The binder covers a surface where a largely nonpolar helix lies beside strands bearing polar and charged side chains. That surface belongs to a polymerase nucleotidyl transferase domain-containing protein from Schaalia cardiffensis, and the binder is an antibody Fv. All structures and binding outcomes here are model predictions, and none comes from an assay.

Target sequence: MSTSTHLTPPVVMGEIMSRADEVRAIVRAHHGTGKIAVFGSQVTGKATKESDIDLLVEFGEGTSLLDVVAAEAELSELFGRPVDIMSFRASGYAADHARRQAVLLV

Starting antibody: VH: EVQLVESGGGLVQPGGSLRLSCAASGFNINDYLIHWVRQAPGKGLEWVARIFAPLSYTNYADSVKGRFTISADTSKNTAYLQMNSLRAEDTAVYYCARDDVSTEDVKFDYWGQGTLVTVSS VL: DIQMTQSPSSLSASVGDRVTITCRASQDISNFLAWYQQKPGKAPKLLIYSASTLQSGVPSRFSGSGSGTDFTLTISSLQPEDFATYYCQQLLSRPYTFGQGTKVEIK

Modelled complex:
């Protein structure tokens, strides 16, 4: 019996996935392409109810820091906890480590 | 000329409170994230908190969450750090720095000179 | 948290030497890295942002390189005013962690 997989709060990951359409709408309003993934403690099984939500978000070229900050602010309100966006550009950002550990928001 | 000036540091007992100010000139704080970064004597730099004033959007390092509150008064072009329940390990020089939200790059391009907070019995 | 490890912790060099400082991130941070110079009693000063872009007003003897996890600050010809401590900082995700610093002393 593995207790480490039960340290990942399924409710938190399930809540993120159940709100996928809302998350995509917020991100698209700030020039996101729609490609979003969850990574970090929510995926590794070390998340607590107080853990930040880590998202990898693809943004279009020319996206400013304001877009990222505004998306974070709206998503943090949506989930009632901090959201941290790792951003990348559609044409060339390759966070290979993060992508290998990410779970796509479908 | 871009300038940030911190003030409000001093000597305080453990459990006490201080409010730091970061007065900005030469730019509008509404166009920037304002960060607080601290440096304990003889030690390295530690990010503490940030605010984007137009959205009242704040983020904190875990070490200060629940004890420190960052705020801004845009009419005074000034950010604040309210520090409560102070501990000896909060002893540091506190800097504020800005981060331009209008660009793709992320950087702390201007810093104030810092204000010393000493938490001691 | 993303850990930033600088090497060396300190070094001594002569005026005119090429100085290289490295910074390693515990995970891929793309190019979200800045370098700062700090002189005793002073605030940090931005030298390099986005890993390799020189900040306005910084002498061209400073350069940065790297992407992903391994980054380098180079001073092509050390000057007496370059005596300072240098810090890298990752800016990909909060908390925006700094390396422990590299003290550069002039022989």
């Amino acid at each position: 019996m593995s207790t480490s997989t039960h340290l990942t709060p399924p409710v938190v990951m399930g809540e993120i996935m159940s709100r996928a359409d809302e998350v995509r709408a917020i991100v698209r309003a700030h020039h996101g392409t729609g490609k979003i993934a969850v990574f970090g403690s929510q995926v590794t099984g070390k998340a607590t109810k107080e853990s930040d939500i880590d998202l990898l978000v693809e943004f279009g070229e020319g996206t400013s820091l304001l877009d990222v900050v505004a998306a974070e602010a709206e998503l943090s309100e949506l989930f009632g906890r901090p959201v941290d966006i790792m951003s990348f550009r559609a044409s060339g950002y390759a966070a290979d480590h993060a992508r290998r550990q990410a779970v796509l928001l479908v | 000329e871009v300038q940030l000036v911190e003030s409000g540091g001093g000597l305080v007992q453990p459990g006490g409170s201080l409010r730091l100010s970061c007065a900005a000139s030469g730019f509008n704080i509404n166009d920037y994230l304002i960060h607080w970064v601290r440096q304990a004597p003889g030690k390295g730099l530690e990010w503490v908190a940030r605010i984007f004033a137009p959205l009242s959007y704040t983020n904190y390092a875990d070490s200060v969450k629940g004890r420190f509150t960052i705020s801004a008064d845009t009419s005074k072009n000034t950010a604040y750090l309210q520090m409560n329940s102070l501990r000896a390990e909060d002893t540091a020089v506190y800097y504020c720095a800005r981060d331009d939200v209008s660009t793709e790059d992320v950087k702390f391009d201007y810093w104030g000179q810092g204000t010393l907070v000493t938490v001691s019995s | 948290d993303i850990q930033m490890t600088q090497s060396p912790s300190s070094l001594s060099a002569s005026v005119g030497d090429r100085v290289t400082i490295t910074c390693r991130a515990s995970q891929d941070i793309s190019n979200f890295l800045a370098w700062y110079q700090q002189k005793p009693g002073k605030a940090p000063k931005l030298l390099i942002y986005s890993a390799s872009t020189l900040q306005s007003g910084v002498p061209s003897r400073f350069s940065g390189s790297g992407s992903g996890t391994d980054f380098t600050l180079t001073i092509s010809s050390l000057q007496p005013e370059d005596f300072a401590t240098y810090y890298c900082q990752q800016l990909l995700s909060r908390p925006y962690t700094f390396g422990q610093g590299t003290k550069v002393e002039i022989k």

Residues are numbered sequentially along each chain, not by an antibody scheme. Each design is built on and compared with the best so far, called the template.

What comes of heavy-chain Leu33Tyr + light-chain Ser30Ala + light-chain Arg94Gln? The calculation strongly disfavors it and finds no reliable pose. In the template, heavy-chain Leu33 rests on target Leu65 and Val69, while light-chain Ser30 has no steady partner. Light-chain Arg94 forms a salt bridge with target Glu72 and hydrogen bonds with Val83 and Asp84. Losing its charge may matter, as may the tyrosine's bulk.

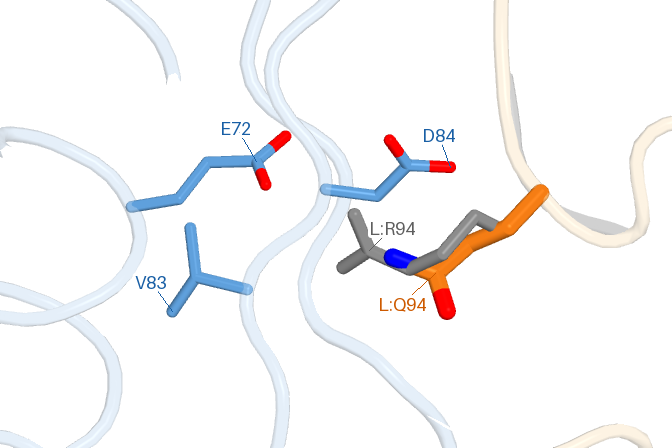
Light-chain Arg94Gln is overlaid on the template's pose near target Glu72, Val83 and Asp84, with the old side chain gray, the new one orange and the target blue. In every panel, a dashed line is a polar contact in that particular model; only those that persist from model to model count as bonds in the text.

How does heavy-chain Tyr57Phe + light-chain Leu92Asp fare? It is expected to be a much weaker binder, with no dependable placement. Heavy-chain Tyr57 lies against target Val69, Glu72 and Ala73 and hydrogen-bonds to Glu72, which phenylalanine's ring cannot do. Light-chain Leu92 leans on target Met86, a poor partner for aspartate. Either replacement could be responsible.

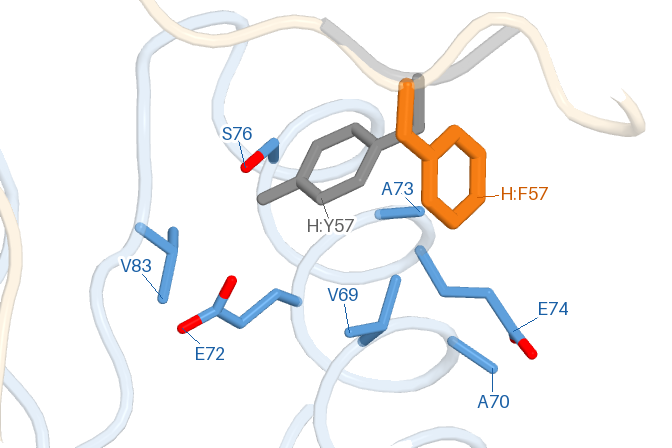
Heavy-chain Tyr57Phe is overlaid on the template's pose near target Val69, Glu72 and Ala73.

What about heavy-chain Ser102His + light-chain Ser30Arg + light-chain Arg94Asn? This design is heavily disfavored, and its position is uncertain. The serines do little in the template, with heavy-chain Ser102 just grazing target Ser64. The clearer suspect is light-chain Asn94, short and neutral where arginine reaches target Glu72.

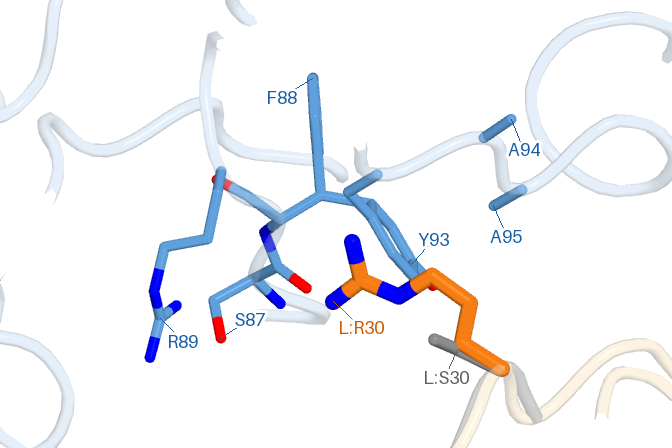
Light-chain Ser30Arg is overlaid on the template's pose near target Arg89, Tyr93 and Ala94.

Where does heavy-chain Ser102Asp + light-chain Arg94Leu lead? A far weaker binder is expected, without a settled pose. Leucine offers no charge to target Glu72 and Asp84, and the heavy-chain aspartate may add a cost of its own beside target Ser64.

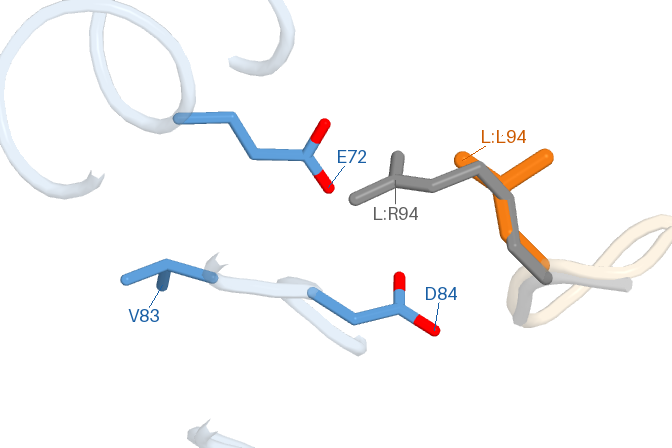
Light-chain Arg94Leu is overlaid on the template's pose near target Glu72, Val83 and Asp84.

What happens with heavy-chain Asp99Glu + Asp100Glu + Thr103Ile? The calculation disfavors it by a wide margin and cannot place it reliably. In this CDR-H3 loop, both aspartates only brush target Leu65, and Thr103 bonds to it backbone to backbone. Those contacts do not explain the result, though the loop's shape may change.

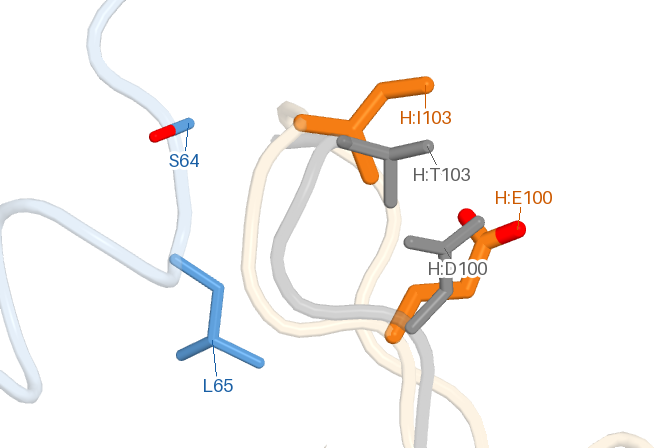
Heavy-chain Thr103Ile and Asp100Glu are overlaid on the template's pose near target Ser64 and Leu65.

What does light-chain Ser30Asp do alone? It is favored by the calculation and becomes the template. The serine has no steady contact, whereas the aspartate lightly touches target Arg89 and Ala94. A negative charge near that arginine plausibly helps, although no salt bridge appears.

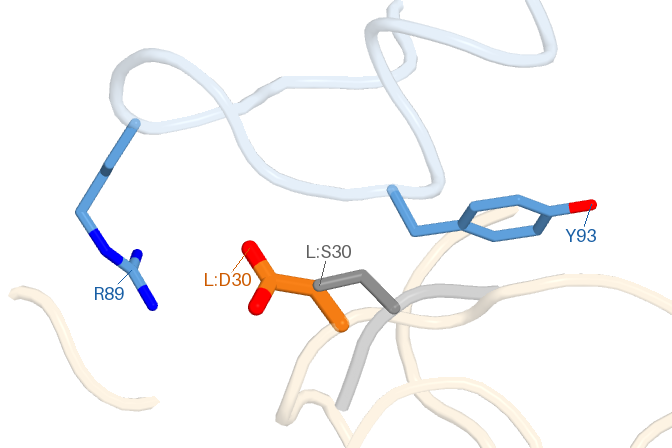
Light-chain Ser30Asp is shown near target Arg89 and Tyr93.

How does heavy-chain Glu104Tyr + light-chain Ser93Lys compare? It is expected to be a stronger binder, and both replacements carry forward. Heavy-chain Glu104's salt bridge with target Arg89 gives way to a tyrosine that nestles against Thr63, Ser87 and Arg89 and hydrogen-bonds to Ser87 and the Phe88 backbone. Light-chain Ser93 only skims target Asp84, but the longer lysine pairs with Asp54 and lies along Met86.

Elsewhere, heavy-chain Val101 gains a backbone hydrogen bond to target Ser64, and light-chain Asp28 leaves target Ala94. Both new side chains look useful, but their shares cannot be separated.

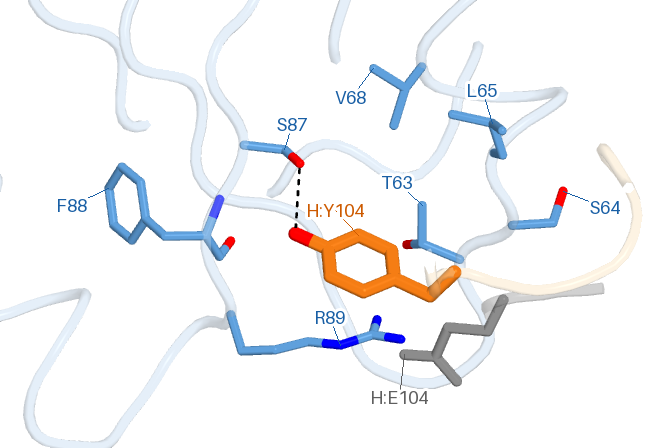
Heavy-chain Glu104Tyr is shown near target Thr63, Ser87, Phe88 and Arg89.

What follows from heavy-chain Arg50Asn? Expect a much weaker binder, for which the model finds no convincing pose. This CDR-H2 arginine forms a salt bridge with target Glu72, and asparagine lacks both its reach and its charge. As the only replacement, it gives direct evidence that this position matters.

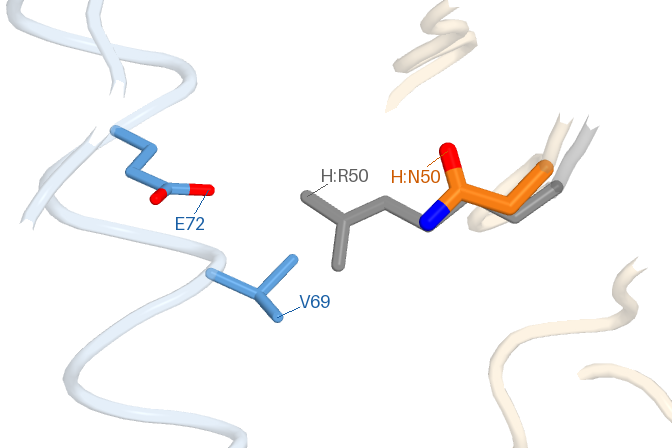
Heavy-chain Arg50Asn is shown near target Val69 and Glu72.

What is the effect of heavy-chain Tyr57Trp + light-chain Asp28Arg? The pair is sharply disfavored, leaving the pose unresolved. Tryptophan is larger than tyrosine and lacks the hydroxyl suited to target Glu72. Light-chain Asp28 now sits against target His97, where a reversed charge could also hurt.

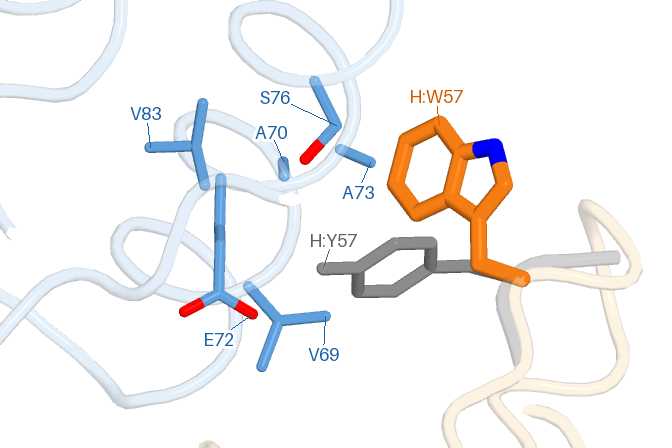
Heavy-chain Tyr57Trp is overlaid on the template's pose near target Val69, Glu72 and Ala73.

And heavy-chain Leu55Phe + heavy-chain Tyr57Glu + light-chain Asp28Glu? This design is expected to be a far weaker binder and has no trustworthy pose. Heavy-chain Glu57 would exchange a ring for a negative charge beside target Glu72, inviting repulsion. Heavy-chain Phe55 adds bulk where leucine meets target Ala70, and light-chain Glu28 lengthens the side chain by target His97.

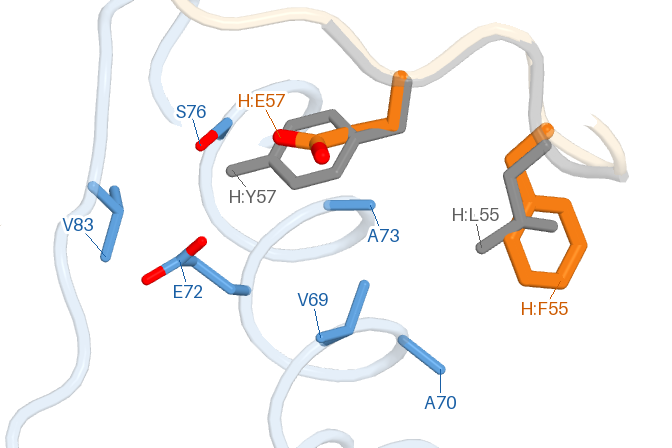
Heavy-chain Tyr57Glu and Leu55Phe are overlaid on the template's pose near target Val69, Ala70 and Glu72.

What results from heavy-chain Tyr57Phe + heavy-chain Tyr104Arg + light-chain Asp30Ser? The calculation strongly disfavors the set, with no clear placement. Heavy-chain position 57 loses its hydroxyl, and heavy-chain Arg104 would face the like-charged target Arg89. Light-chain Asp30, now resting on target Ala94, reverts to serine. All three may contribute.

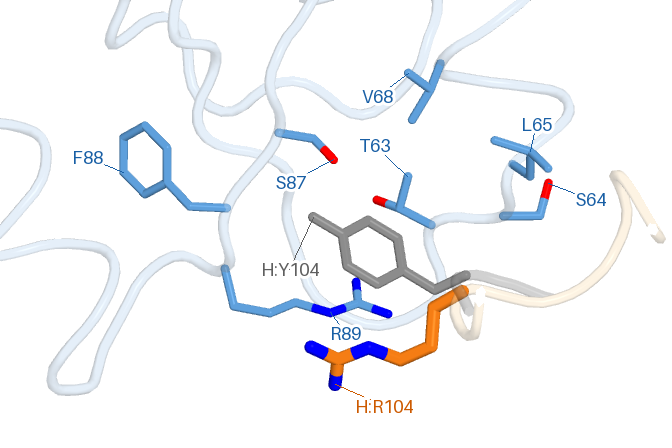
Heavy-chain Tyr104Arg is overlaid on the template's pose near target Thr63, Ser87 and Arg89.

How does light-chain Phe32Leu + Arg94Tyr turn out? A much weaker binder is expected, and no firm pose emerges. Light-chain Phe32 lies against target Ser87, which leucine may cover less well. Light-chain Arg94 now forms salt bridges with both target Glu72 and Asp84, something a neutral tyrosine cannot do.

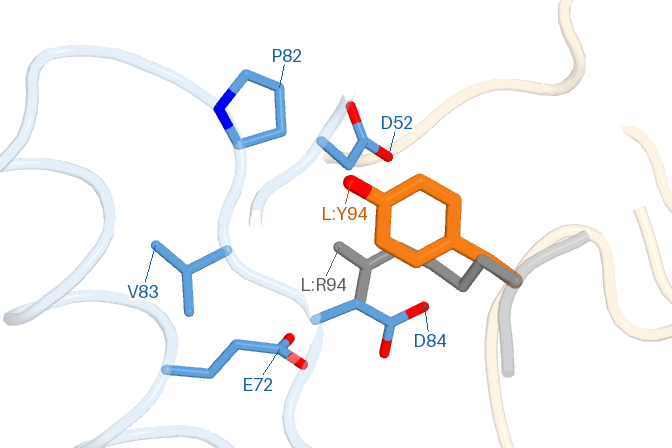
Light-chain Arg94Tyr is overlaid on the template's pose near target Glu72, Val83 and Asp84.

What of heavy-chain Tyr104His + light-chain Phe32Met? It is strongly disfavored by the calculation. The smaller histidine only grazes target Thr63 and Leu65, losing the tyrosine's hydrogen bonds and packing. The methionine has no steady contact in place of phenylalanine's with target Ser87, and light-chain Lys93 comes off target Met86. Light-chain Asp28 gains target Tyr93 and Ala94, and light-chain Asp30 gains target Ser91, apparently too little to compensate.

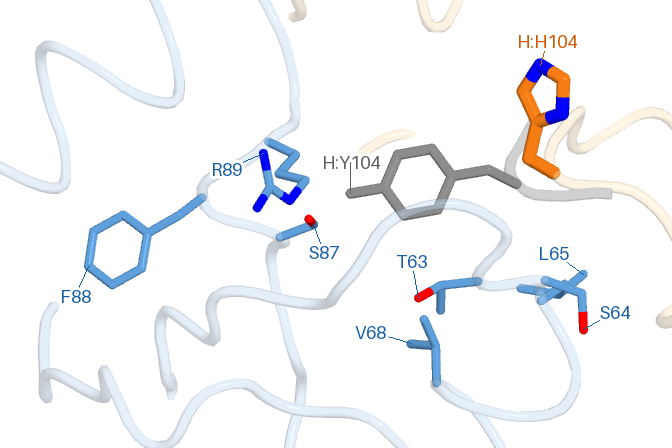
Heavy-chain Tyr104His is shown near target Thr63, Leu65 and Ser87.

Where does heavy-chain Asp99Thr + heavy-chain Val106Tyr + light-chain Arg94Lys stand? The calculation favors it, making it the new template. Heavy-chain Tyr106 keeps valine's contact with target Leu65 and adds a hydrogen bond to Ser87, while heavy-chain Thr99 brushes Leu65 as aspartate does. Light-chain Lys94 gives up arginine's backbone hydrogen bonds and packing but keeps both salt bridges, suggesting that charge is what counts there.

Heavy-chain Tyr104 also gains target Ser64, and heavy-chain Leu33 loses target Leu65. No single replacement can be given the credit.

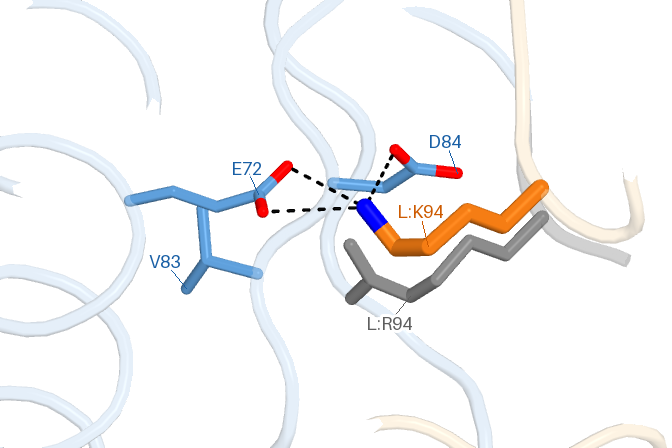
Light-chain Arg94Lys is shown near target Glu72, Val83 and Asp84.

What does heavy-chain Asn28Thr + light-chain Asn31Asp bring? Predicted binding is essentially unchanged, so the template stays. Heavy-chain position 28 has no steady contact either way. Light-chain Asp31 forms a salt bridge with target Arg89 where asparagine has no partner, but exposed charge pairs often gain little over contact with water.

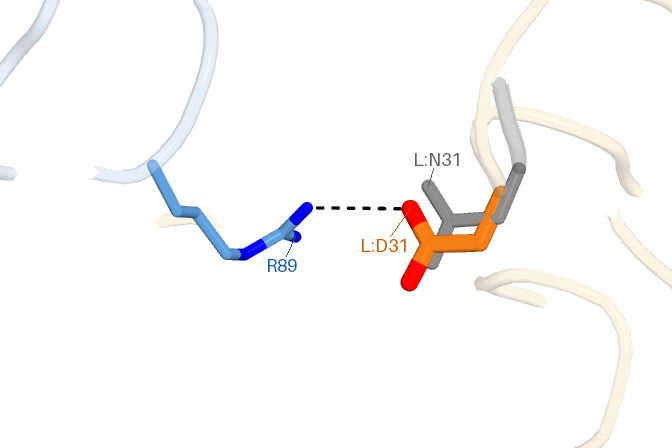
Light-chain Asn31Asp is shown near target Arg89.

The best design overall carries heavy-chain Asp99Thr + Glu104Tyr + Val106Tyr and light-chain Ser30Asp + Ser93Lys + Arg94Lys. It is expected to be a much stronger binder than the starting antibody, though its modelled interface is only moderately certain.

Final antibody: VH: EVQLVESGGGLVQPGGSLRLSCAASGFNINDYLIHWVRQAPGKGLEWVARIFAPLSYTNYADSVKGRFTISADTSKNTAYLQMNSLRAEDTAVYYCARTDVSTYDYKFDYWGQGTLVTVSS VL: DIQMTQSPSSLSASVGDRVTITCRASQDIDNFLAWYQQKPGKAPKLLIYSASTLQSGVPSRFSGSGSGTDFTLTISSLQPEDFATYYCQQLLKKPYTFGQGTKVEIK

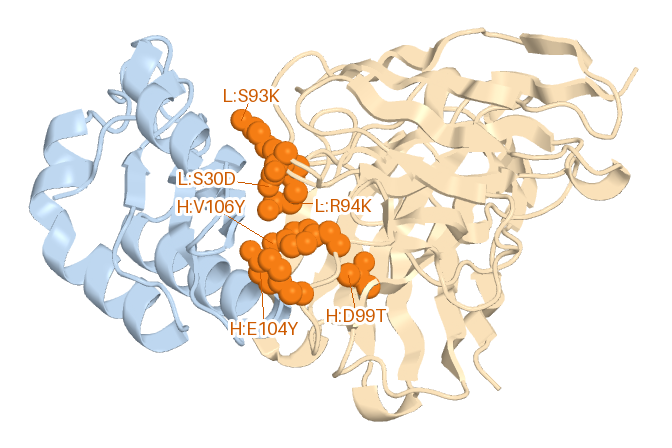
The whole final complex shows the target in pale blue and the binder in pale orange, with side chains that differ from the start as orange spheres.

What does this target want from a binder? The predictions favor long, positive side chains facing its acids: heavy-chain Arg50 at target Glu72, light-chain Lys94 at Glu72 and Asp84, and light-chain Lys93 at Asp54. They favor tyrosines that both pack and hydrogen-bond, at heavy-chain 57 against target Glu72 and at heavy-chain 104 and 106 around target Ser87. Aspartate suits light-chain 30.

The favored designs also keep nonpolar cover from heavy-chain Leu33, Phe52, Leu55 and Val101 on the target helix and from light-chain Leu92 on target Met86. Backbone hydrogen bonds from heavy-chain 101 and 103 hold the start of that helix.

The predictions argue against losing the positive charge at heavy-chain 50 or light-chain 94, and against exchanging heavy-chain Tyr57, heavy-chain Tyr104 or light-chain Phe32. Of these warnings, only the one for heavy-chain Arg50 rests on a replacement made alone.